Editing a minibinder against a Eubacteriales acyl dehydratase

The target is an acyl dehydratase from Eubacteriales, or possibly one domain of it.

Target sequence: MGIRDYEFRGRTYDQWELGEEYITGARTITEADIVNFAGLSGDWSATHTNDVYGKGTIYGSRIAYGNVTFIVSTGLLTQTLMFEGTTVALLDMQISYQEPVRFEDTIYCKFIPVEKRPTKTPGRGLVTFHVFVYNQNDEQVAEERLVFLISSEKGHM

The binder is a 77-residue miniprotein, which starts as: GRAVALTAEEKAELERIAREMGSQLTEEEIENLRLERGETSSGETIYKLRDENGEQVMVVLPIDPEDAAYLERVVAR

This is the structural model for those sequences.
């Protein structure tokens, strides 16, 4: 057995069935995630990084970046392995936020493939997913529309 | 399920509903679509669009209950 024996588990374009509902695992968003994102992005906005300031806001505390909610949601999708080795590109992303995500909130997603479009290039097509992000109380915190360019062939090493 | 052809009025209303979901169906893409009732794995009603070859091209997930009721009337006729 060697490195080339690993079989990628992602779904090809033709394997995605529209209307099928999937659920991800969950992940807790911590202060470490917020500080790491501040460092990566350069965005040290007080709403997310200054506890004295945050206590005086309508939230009563610091809150997570909307962008952290988004990138964690994409991580939860990829951890299903349903995109492994078949995702060529993420071409479009839209997100709207319904509720703040607080430090130590846990999020998970439900996602549904809702549209498939062939491309001019053979061997790949576009699959659009609606994603719903929930917290530990099953309250929807965000809603997304993601367009992926998906291969018709499984990846391999 | 049974896929039904759409009238001109139904195509226009479907285009509006799909646009609210973020899809951008063109008039050409809608022209030959048929609408079919479907169901998620959790048992929730969804509406599927099929092209002239019978291929599923889109699922409509109406947020507005009036839009859901409209689509149900279309597929039930």
């Amino acid at each position: 057995m060697g490195i080339r024996d690993y079989e990628f588990r992602g779904r090809t374009y033709d394997q995605w069935e529209l209307g099928e509902e999937y659920i991800t695992g969950a992940r807790t968003i911590t202060e470490a995630d917020i500080v790491n994102f501040a460092g990566l992005s350069g965005d040290w906005s007080a709403t997310h990084t200054n506890d004295v300031y945050g206590k005086g806001t309508i939230y009563g505390s610091r809150i997570a970046y909307g962008n952290v909610t988004f990138i964690v949601s994409t991580g939860l999708l990829t951890q299903t392995l349903m995109f492994e080795g078949t995702t060529v590109a993420l071409l479009d992303m839209q997100i709207s936020y319904q509720e703040p995500v607080r430090f130590e909130d846990t999020i998970y997603c439900k996602f549904i493939p809702v549209e498939k479009r062939p491309t001019k290039t053979p061997g790949r097509g576009l699959v659009t997913f609606h994603v719903f992000v929930y917290n530990q109380n099953d309250e929807q915190v965000a809603e997304e529309r993601l367009v992926f360019l998906i291969s018709s062939e499984k990846g391999h090493m | 399920g049974r896929a039904v052809a759409l009238t001109a009025e139904e195509k226009a209303e479907l285009e509006r509903i799909a646009r609210e979901m973020g899809s951008q169906l063109t008039e050409e893409e809608i022209e030959n679509l048929r609408l079919e009732r479907g169901e998620t794995s959790s048992g929730e009603t969804i509406y599927k669009l099929r092209d002239e070859n019978g291929e599923q091209v889109m699922v409509v997930l109406p947020i507005d209950p009036e839009d859901a009721a409209y689509l149900e009337r279309v597929v039930a006729r």

The target's site combines strand residues (Ile112, Val114 through Arg117, Leu126, His130, Phe132, Glu143 and Arg145) with loop residues Leu18, Gly19 and Glu21. At the start, the binder's third strand pairs with the target backbone, Val57 to Lys116 and Val59 to Val114, and binder Glu29 forms a salt bridge with target Arg117.

Nothing here is measured in a lab; all structures and outcomes are computed. Each mutant is made from, and compared with, the best design so far, called the current lead.

1. K48I replaces a lysine in the binder's second strand that grazes target Leu18. Is this mutant worth synthesizing for tighter binding? Probably not; predicted binding looks unchanged. Ile48 finds no lasting contact with the target, so the position seems to contribute little. The starting design remains the current lead.

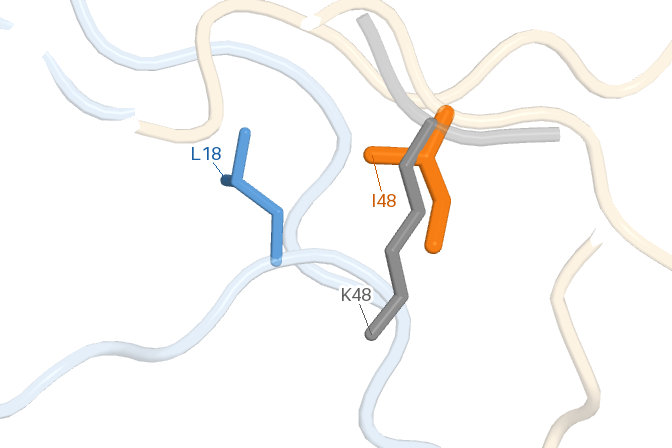
K48I is shown near target Leu18, with the old side chain gray, the new one orange and target residues blue. Dashes in these pictures mark polar contacts in a single prediction; the text follows the consensus of the predictions, so the two can differ.

2. M21Q changes a methionine in the binder's first helix that brushes target His130 and Arg145. In which direction does binding move? Upward: it is predicted to improve. Gln21 makes a backbone hydrogen bond to Arg145, while binder Leu25 settles against target Glu115 and binder Leu61 against target Phe132. A slender, polar side chain may suit these polar surroundings better than methionine does. This mutant becomes the current lead.

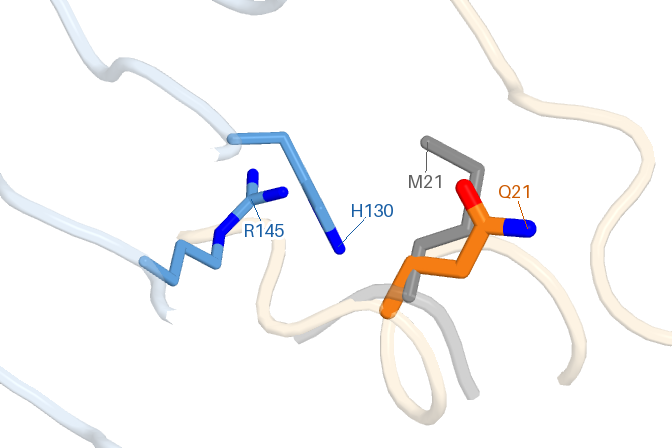
M21Q is shown with target His130 and Arg145.

3. E27P puts proline in the binder's second helix, in place of a glutamate with no stable target contact. Is binding gained or reduced? Neither, according to the prediction. Pro27 also stays clear of the target. Proline is often tolerated near the start of a helix, which may apply here. The edit is not kept.

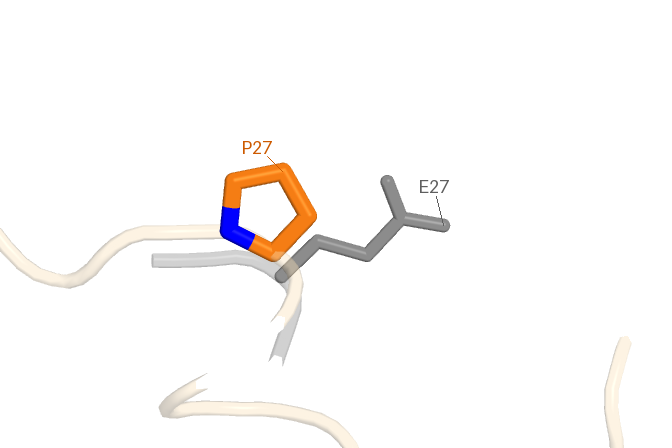
E27P is shown with no target residue near enough to draw.

4. I63F enlarges a binder loop residue that lightly touches target His130 and Glu143. What does it do to affinity? It reduces the predicted affinity. Phe63 rests on target His130 and Phe132, but binder Leu25 loses its packing on target Glu115, and binder Thr40 its packing on target Glu21. The ring may gain local contact by shifting the rest of the binder. Ile63 stays.

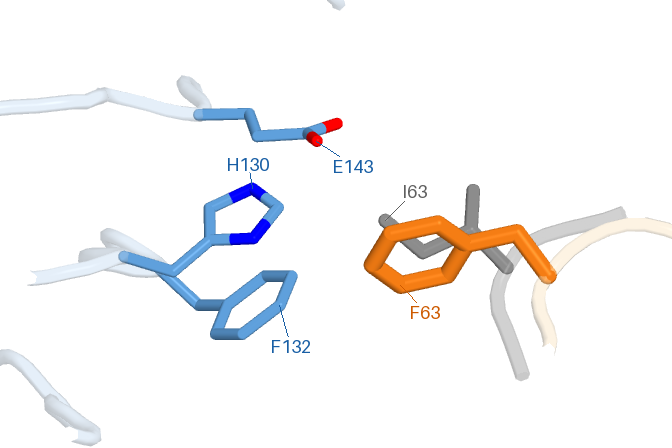
I63F is shown with target His130, Phe132 and Glu143.

5. S41W swaps a binder loop serine, just in reach of target Glu20 and Glu21, for tryptophan. Is it a gain, a loss or a wash? It is a large predicted loss. The mutant has no reliably modelled position on the target, so its contacts cannot be read. The loop may lack room for so large a ring. The edit is dropped.

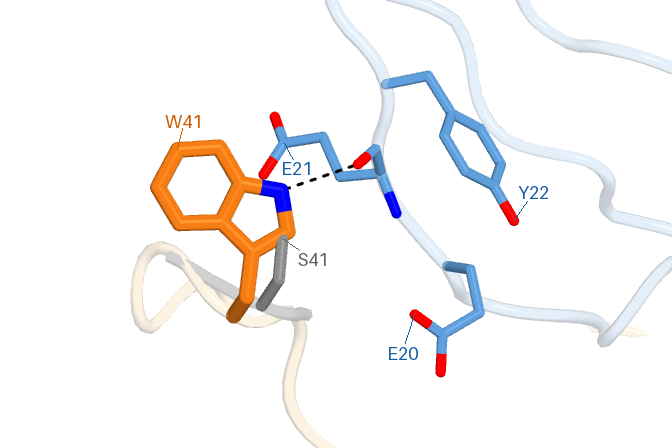
S41W is shown with target Glu20, Glu21 and Tyr22.

6. E55Q removes the charge from a binder loop residue that has no regular contact with the target. Would this mutant bind less well than the current lead? No, it is expected to bind about as well. Gln55 also remains off the interface, and a new backbone hydrogen bond between binder Ser42 and target Glu21 brings no evident benefit. The lead is unchanged.

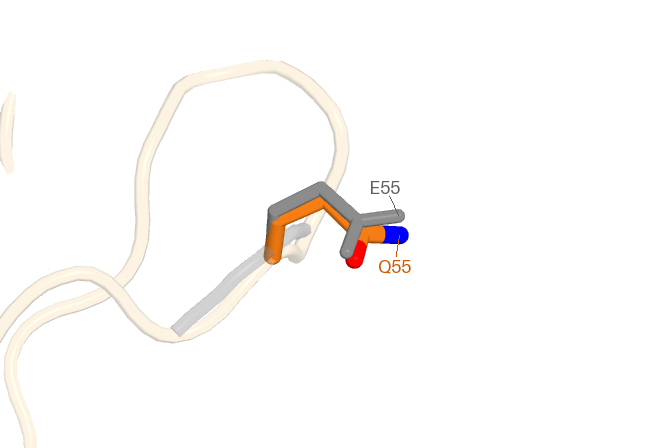
E55Q is shown with no target residue close by.

7. S41D returns to the binder serine that skims target Glu20 and Glu21, this time with aspartate. Is it worth making for tighter binding? Probably not; computed binding is much the same. Asp41 holds no steady contact, which may explain why its charge is tolerated near two glutamates. Binder Gln24 engages target Arg117 as binder Leu25 lets go of it and of Glu115. Bulk appears to matter more than charge at position 41, and serine stays.

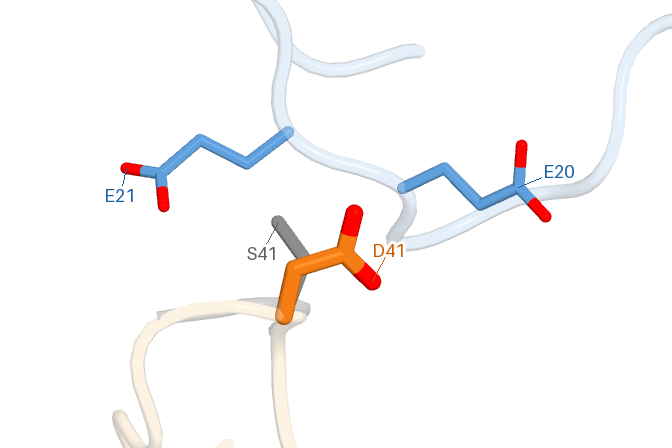
S41D is shown with target Glu20 and Glu21.

8. E44M replaces a glutamate in the binder's second strand that forms a salt bridge with target Lys110 but lies close to target Glu21. Which way does binding go? Upward, in the prediction. Met44 only grazes target Glu21 and Ile112, and binder Gln24 again takes over from Leu25 against target Arg117. Relief of the repulsion from Glu21 probably outweighs the lost salt bridge. The edit is carried forward.

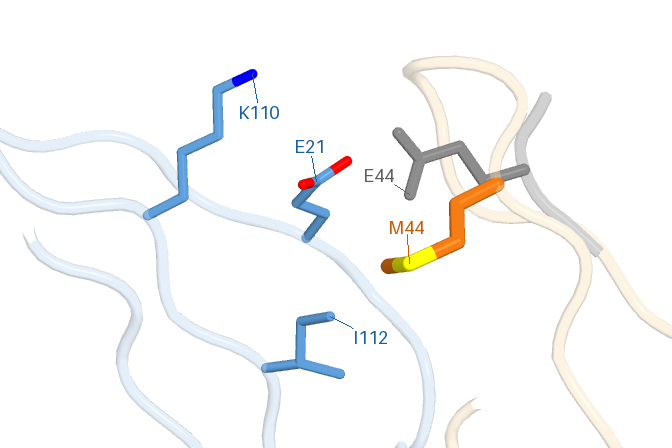
E44M is shown with target Glu21, Lys110 and Ile112.

9. L35V shortens a leucine in the binder's first strand that makes no sustained target contact. Is binding gained or reduced? A gain is predicted. Val35 also stays away from the target, though binder Met58 now lies against target Glu115. Valine favors strands and may steady the binder's sheet, but the contacts leave the cause uncertain. The current lead now carries M21Q+L35V+E44M.

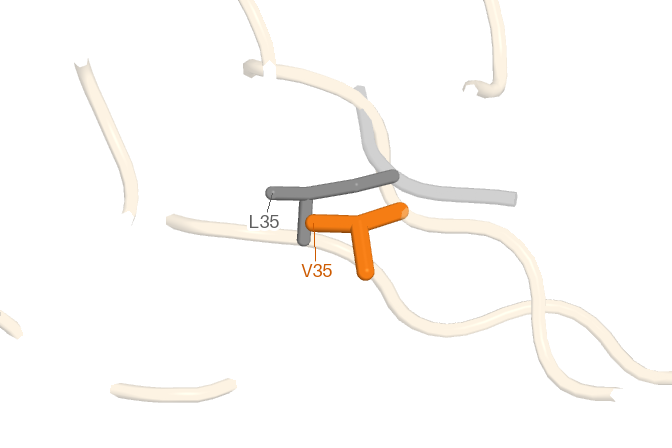
L35V is shown with no target residue within drawing distance.

10. L61V shortens a binder loop leucine that nestles against target Ile112, Val114, His130 and Phe132. What happens to affinity? It is predicted to fall sharply. Val61 keeps only His130 and Phe132. The binder also loses the backbone bond from Val57 to target Lys116, the bond from Gly22 to target Arg145, and the packing of Met58 on target Glu115. Leucine's reach seems necessary to cover this largely hydrophobic patch and keep the strands aligned, so it is retained.

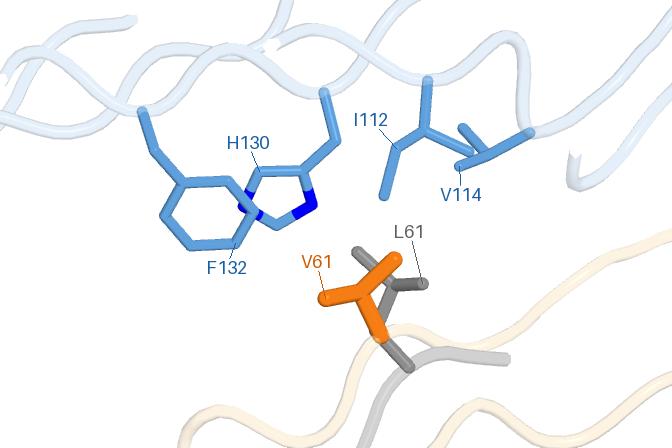
L61V is shown with target Ile112, Val114, His130 and Phe132.

11. S23N alters a binder loop serine that hydrogen-bonds to target Glu115. Is this a gain, a loss or a wash? It is a predicted loss. Asn23 bonds to target Arg145 instead, and backbone hydrogen bonds disappear between binder Gln21 and Arg145, binder Gln24 and Glu115, and binder Val57 and target Lys116. The small hydroxyl probably holds the loop in an arrangement that the longer amide disturbs. Ser23 stays.

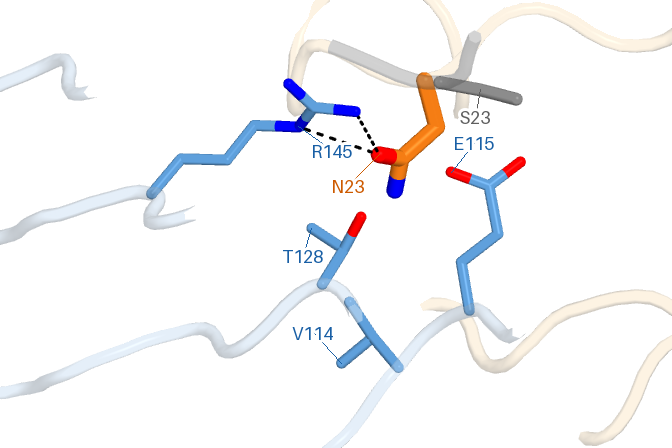
S23N is shown with target Val114, Glu115, Thr128 and Arg145.

12. Q21K puts lysine at the binder helix position that makes a backbone hydrogen bond to target Arg145. Would this mutant bind less well than the current lead? No, about as well, by prediction. Lys21 keeps that bond. Binder Leu25 and Ile63 gain packing, while binder Gly22 and Met58 lose their holds on target Arg145 and Glu115. A flexible, polar side chain seems acceptable here even with a positive charge. Glutamine remains.

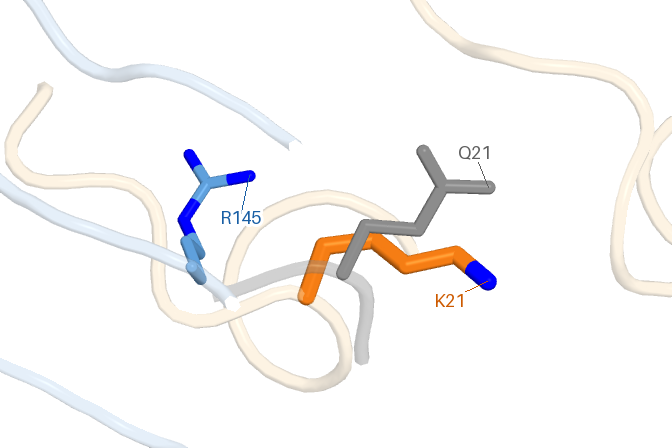
Q21K is shown with target Arg145.

13. L25F introduces a ring at a binder loop position now only in light contact with target Glu115 and Arg117. Is it worth synthesizing for tighter binding? No, it is predicted to bind worse. Phe25 touches those residues just as lightly, and binder Gln24 loses its backbone hydrogen bond to Glu115. The ring may distort the loop while gaining nothing from the charged surface. The edit is set aside.

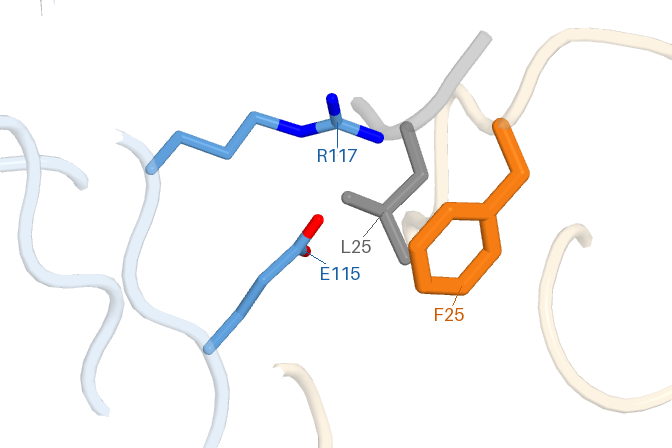
L25F is shown with target Glu115 and Arg117.

14. Q21W replaces the binder glutamine, with its backbone bond to target Arg145, by tryptophan. In which direction does binding change? Steeply downward, as modelled. Trp21 keeps the bond and leans on target His130, and binder Ile63 gains packing on His130 and target Phe132. Binder Gly22 loses its bond to Arg145, but that also happens harmlessly with lysine, so the contacts do not explain the drop. A bulky ring may simply fit this polar edge poorly. Gln21 is kept.

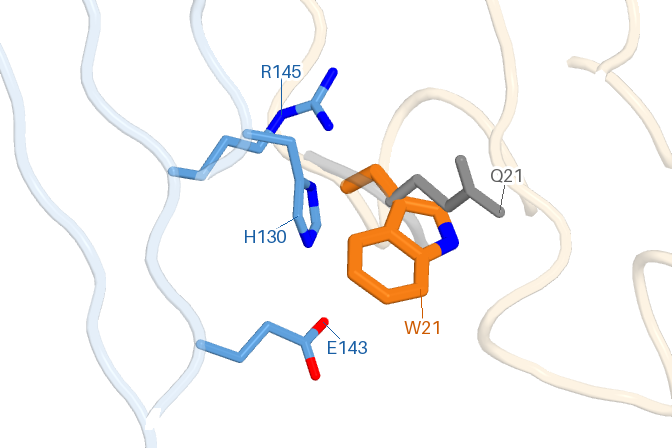
Q21W is shown with target His130, Glu143 and Arg145.

15. S42D changes the binder loop serine that hydrogen-bonds to target Glu21. Is binding gained or reduced? It is greatly reduced in the prediction. Asp42 forms a salt bridge with target Lys110 but presses against Glu21, and binder Met58 comes off target Glu115. Trading a hydrogen bond for repulsion likely costs more than the bridge returns, echoing the result at position 44. Ser42 stays.

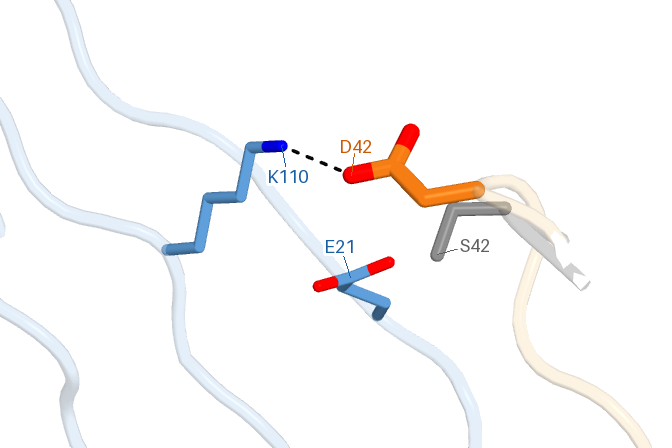
S42D is shown with target Glu21 and Lys110.

16. M58D replaces the methionine in the binder's third strand that lies against target Glu115. What does this do to affinity? It lowers the computed affinity a great deal. Asp58 still meets Glu115, now as a like charge, and the backbone bond between binder Val57 and target Lys116 is lost. Repulsion, together with aspartate's poor fit in strands, probably loosens the pairing despite new packing by binder Gln24 and Ile63. The edit is discarded.

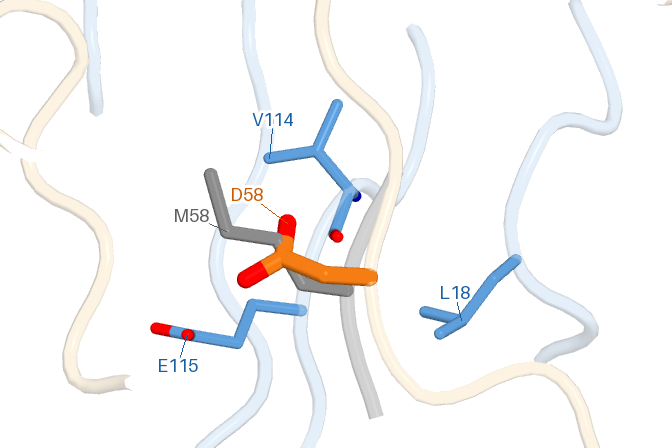
M58D is shown with target Leu18, Val114 and Glu115.

17. Q56V changes a binder loop glutamine that rests on target Leu18 and hydrogen-bonds to its backbone. Is it a gain, a loss or a wash? It is a predicted gain. Val56 gives up the hydrogen bond but stays against Leu18. Binder Ile63 gains packing on target His130, while binder Gly22 loses its bond to target Arg145. A compact hydrophobic side chain may match the leucine better and support the adjoining strand. The edit joins the current lead.

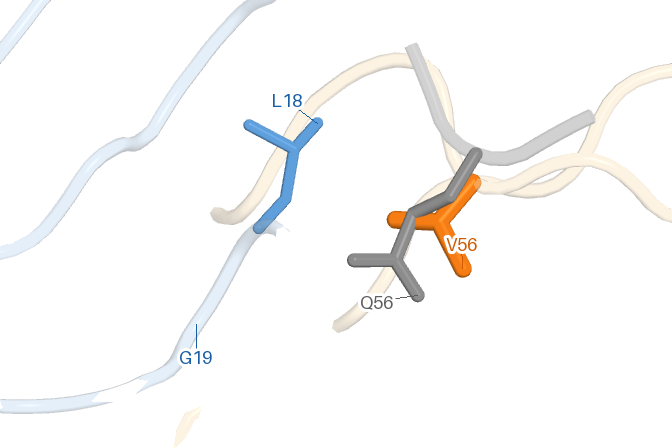
Q56V is shown with target Leu18 and Gly19.

The best design overall is M21Q+L35V+E44M+Q56V. It has a confidently modelled interface and is predicted to bind far better than the start.

Final sequence: GRAVALTAEEKAELERIAREQGSQLTEEEIENLRVERGETSSGMTIYKLRDENGEVVMVVLPIDPEDAAYLERVVAR

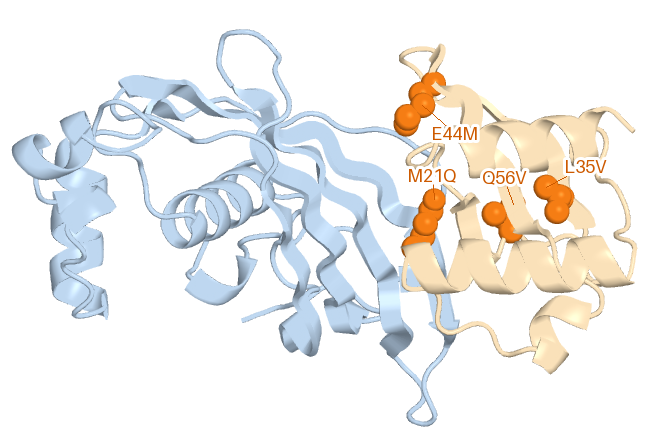
The final complex is shown with the target pale blue, the binder pale orange and the side chains that differ from the start as orange spheres.

For this target, the predictions favor a paired strand with hydrophobic support. Binder Val57 and Val59 bond to the backbone of target Lys116 and Val114, and every mutant seen to lose the Val57 bond fares worse. Leucine at binder position 61 covers target Ile112, Val114, His130 and Phe132, with isoleucine at 63 alongside. Binder Val56, Val59 and Ile46 cover the target's Leu18 and Gly19 loop, and valine is preferred to leucine at 35, away from the interface.

Around that core, the predictions favor serines at binder positions 23 and 42, bonding to target Glu115 and Glu21, and uncharged methionines at 44 and 58. Binder Thr40 adds a bond to Glu21, and binder Gln24 and Glu29 engage target Arg117. Position 21 suits a slender polar residue, glutamine or lysine, beside target Arg145.

The predictions disfavor acids at binder positions 42, 44 and 58, where they face target glutamates, even when a salt bridge to target Lys110 is available. They also disfavor a shorter side chain at 61, asparagine at 23, and the aromatic rings tried at 21, 25, 41 and 63.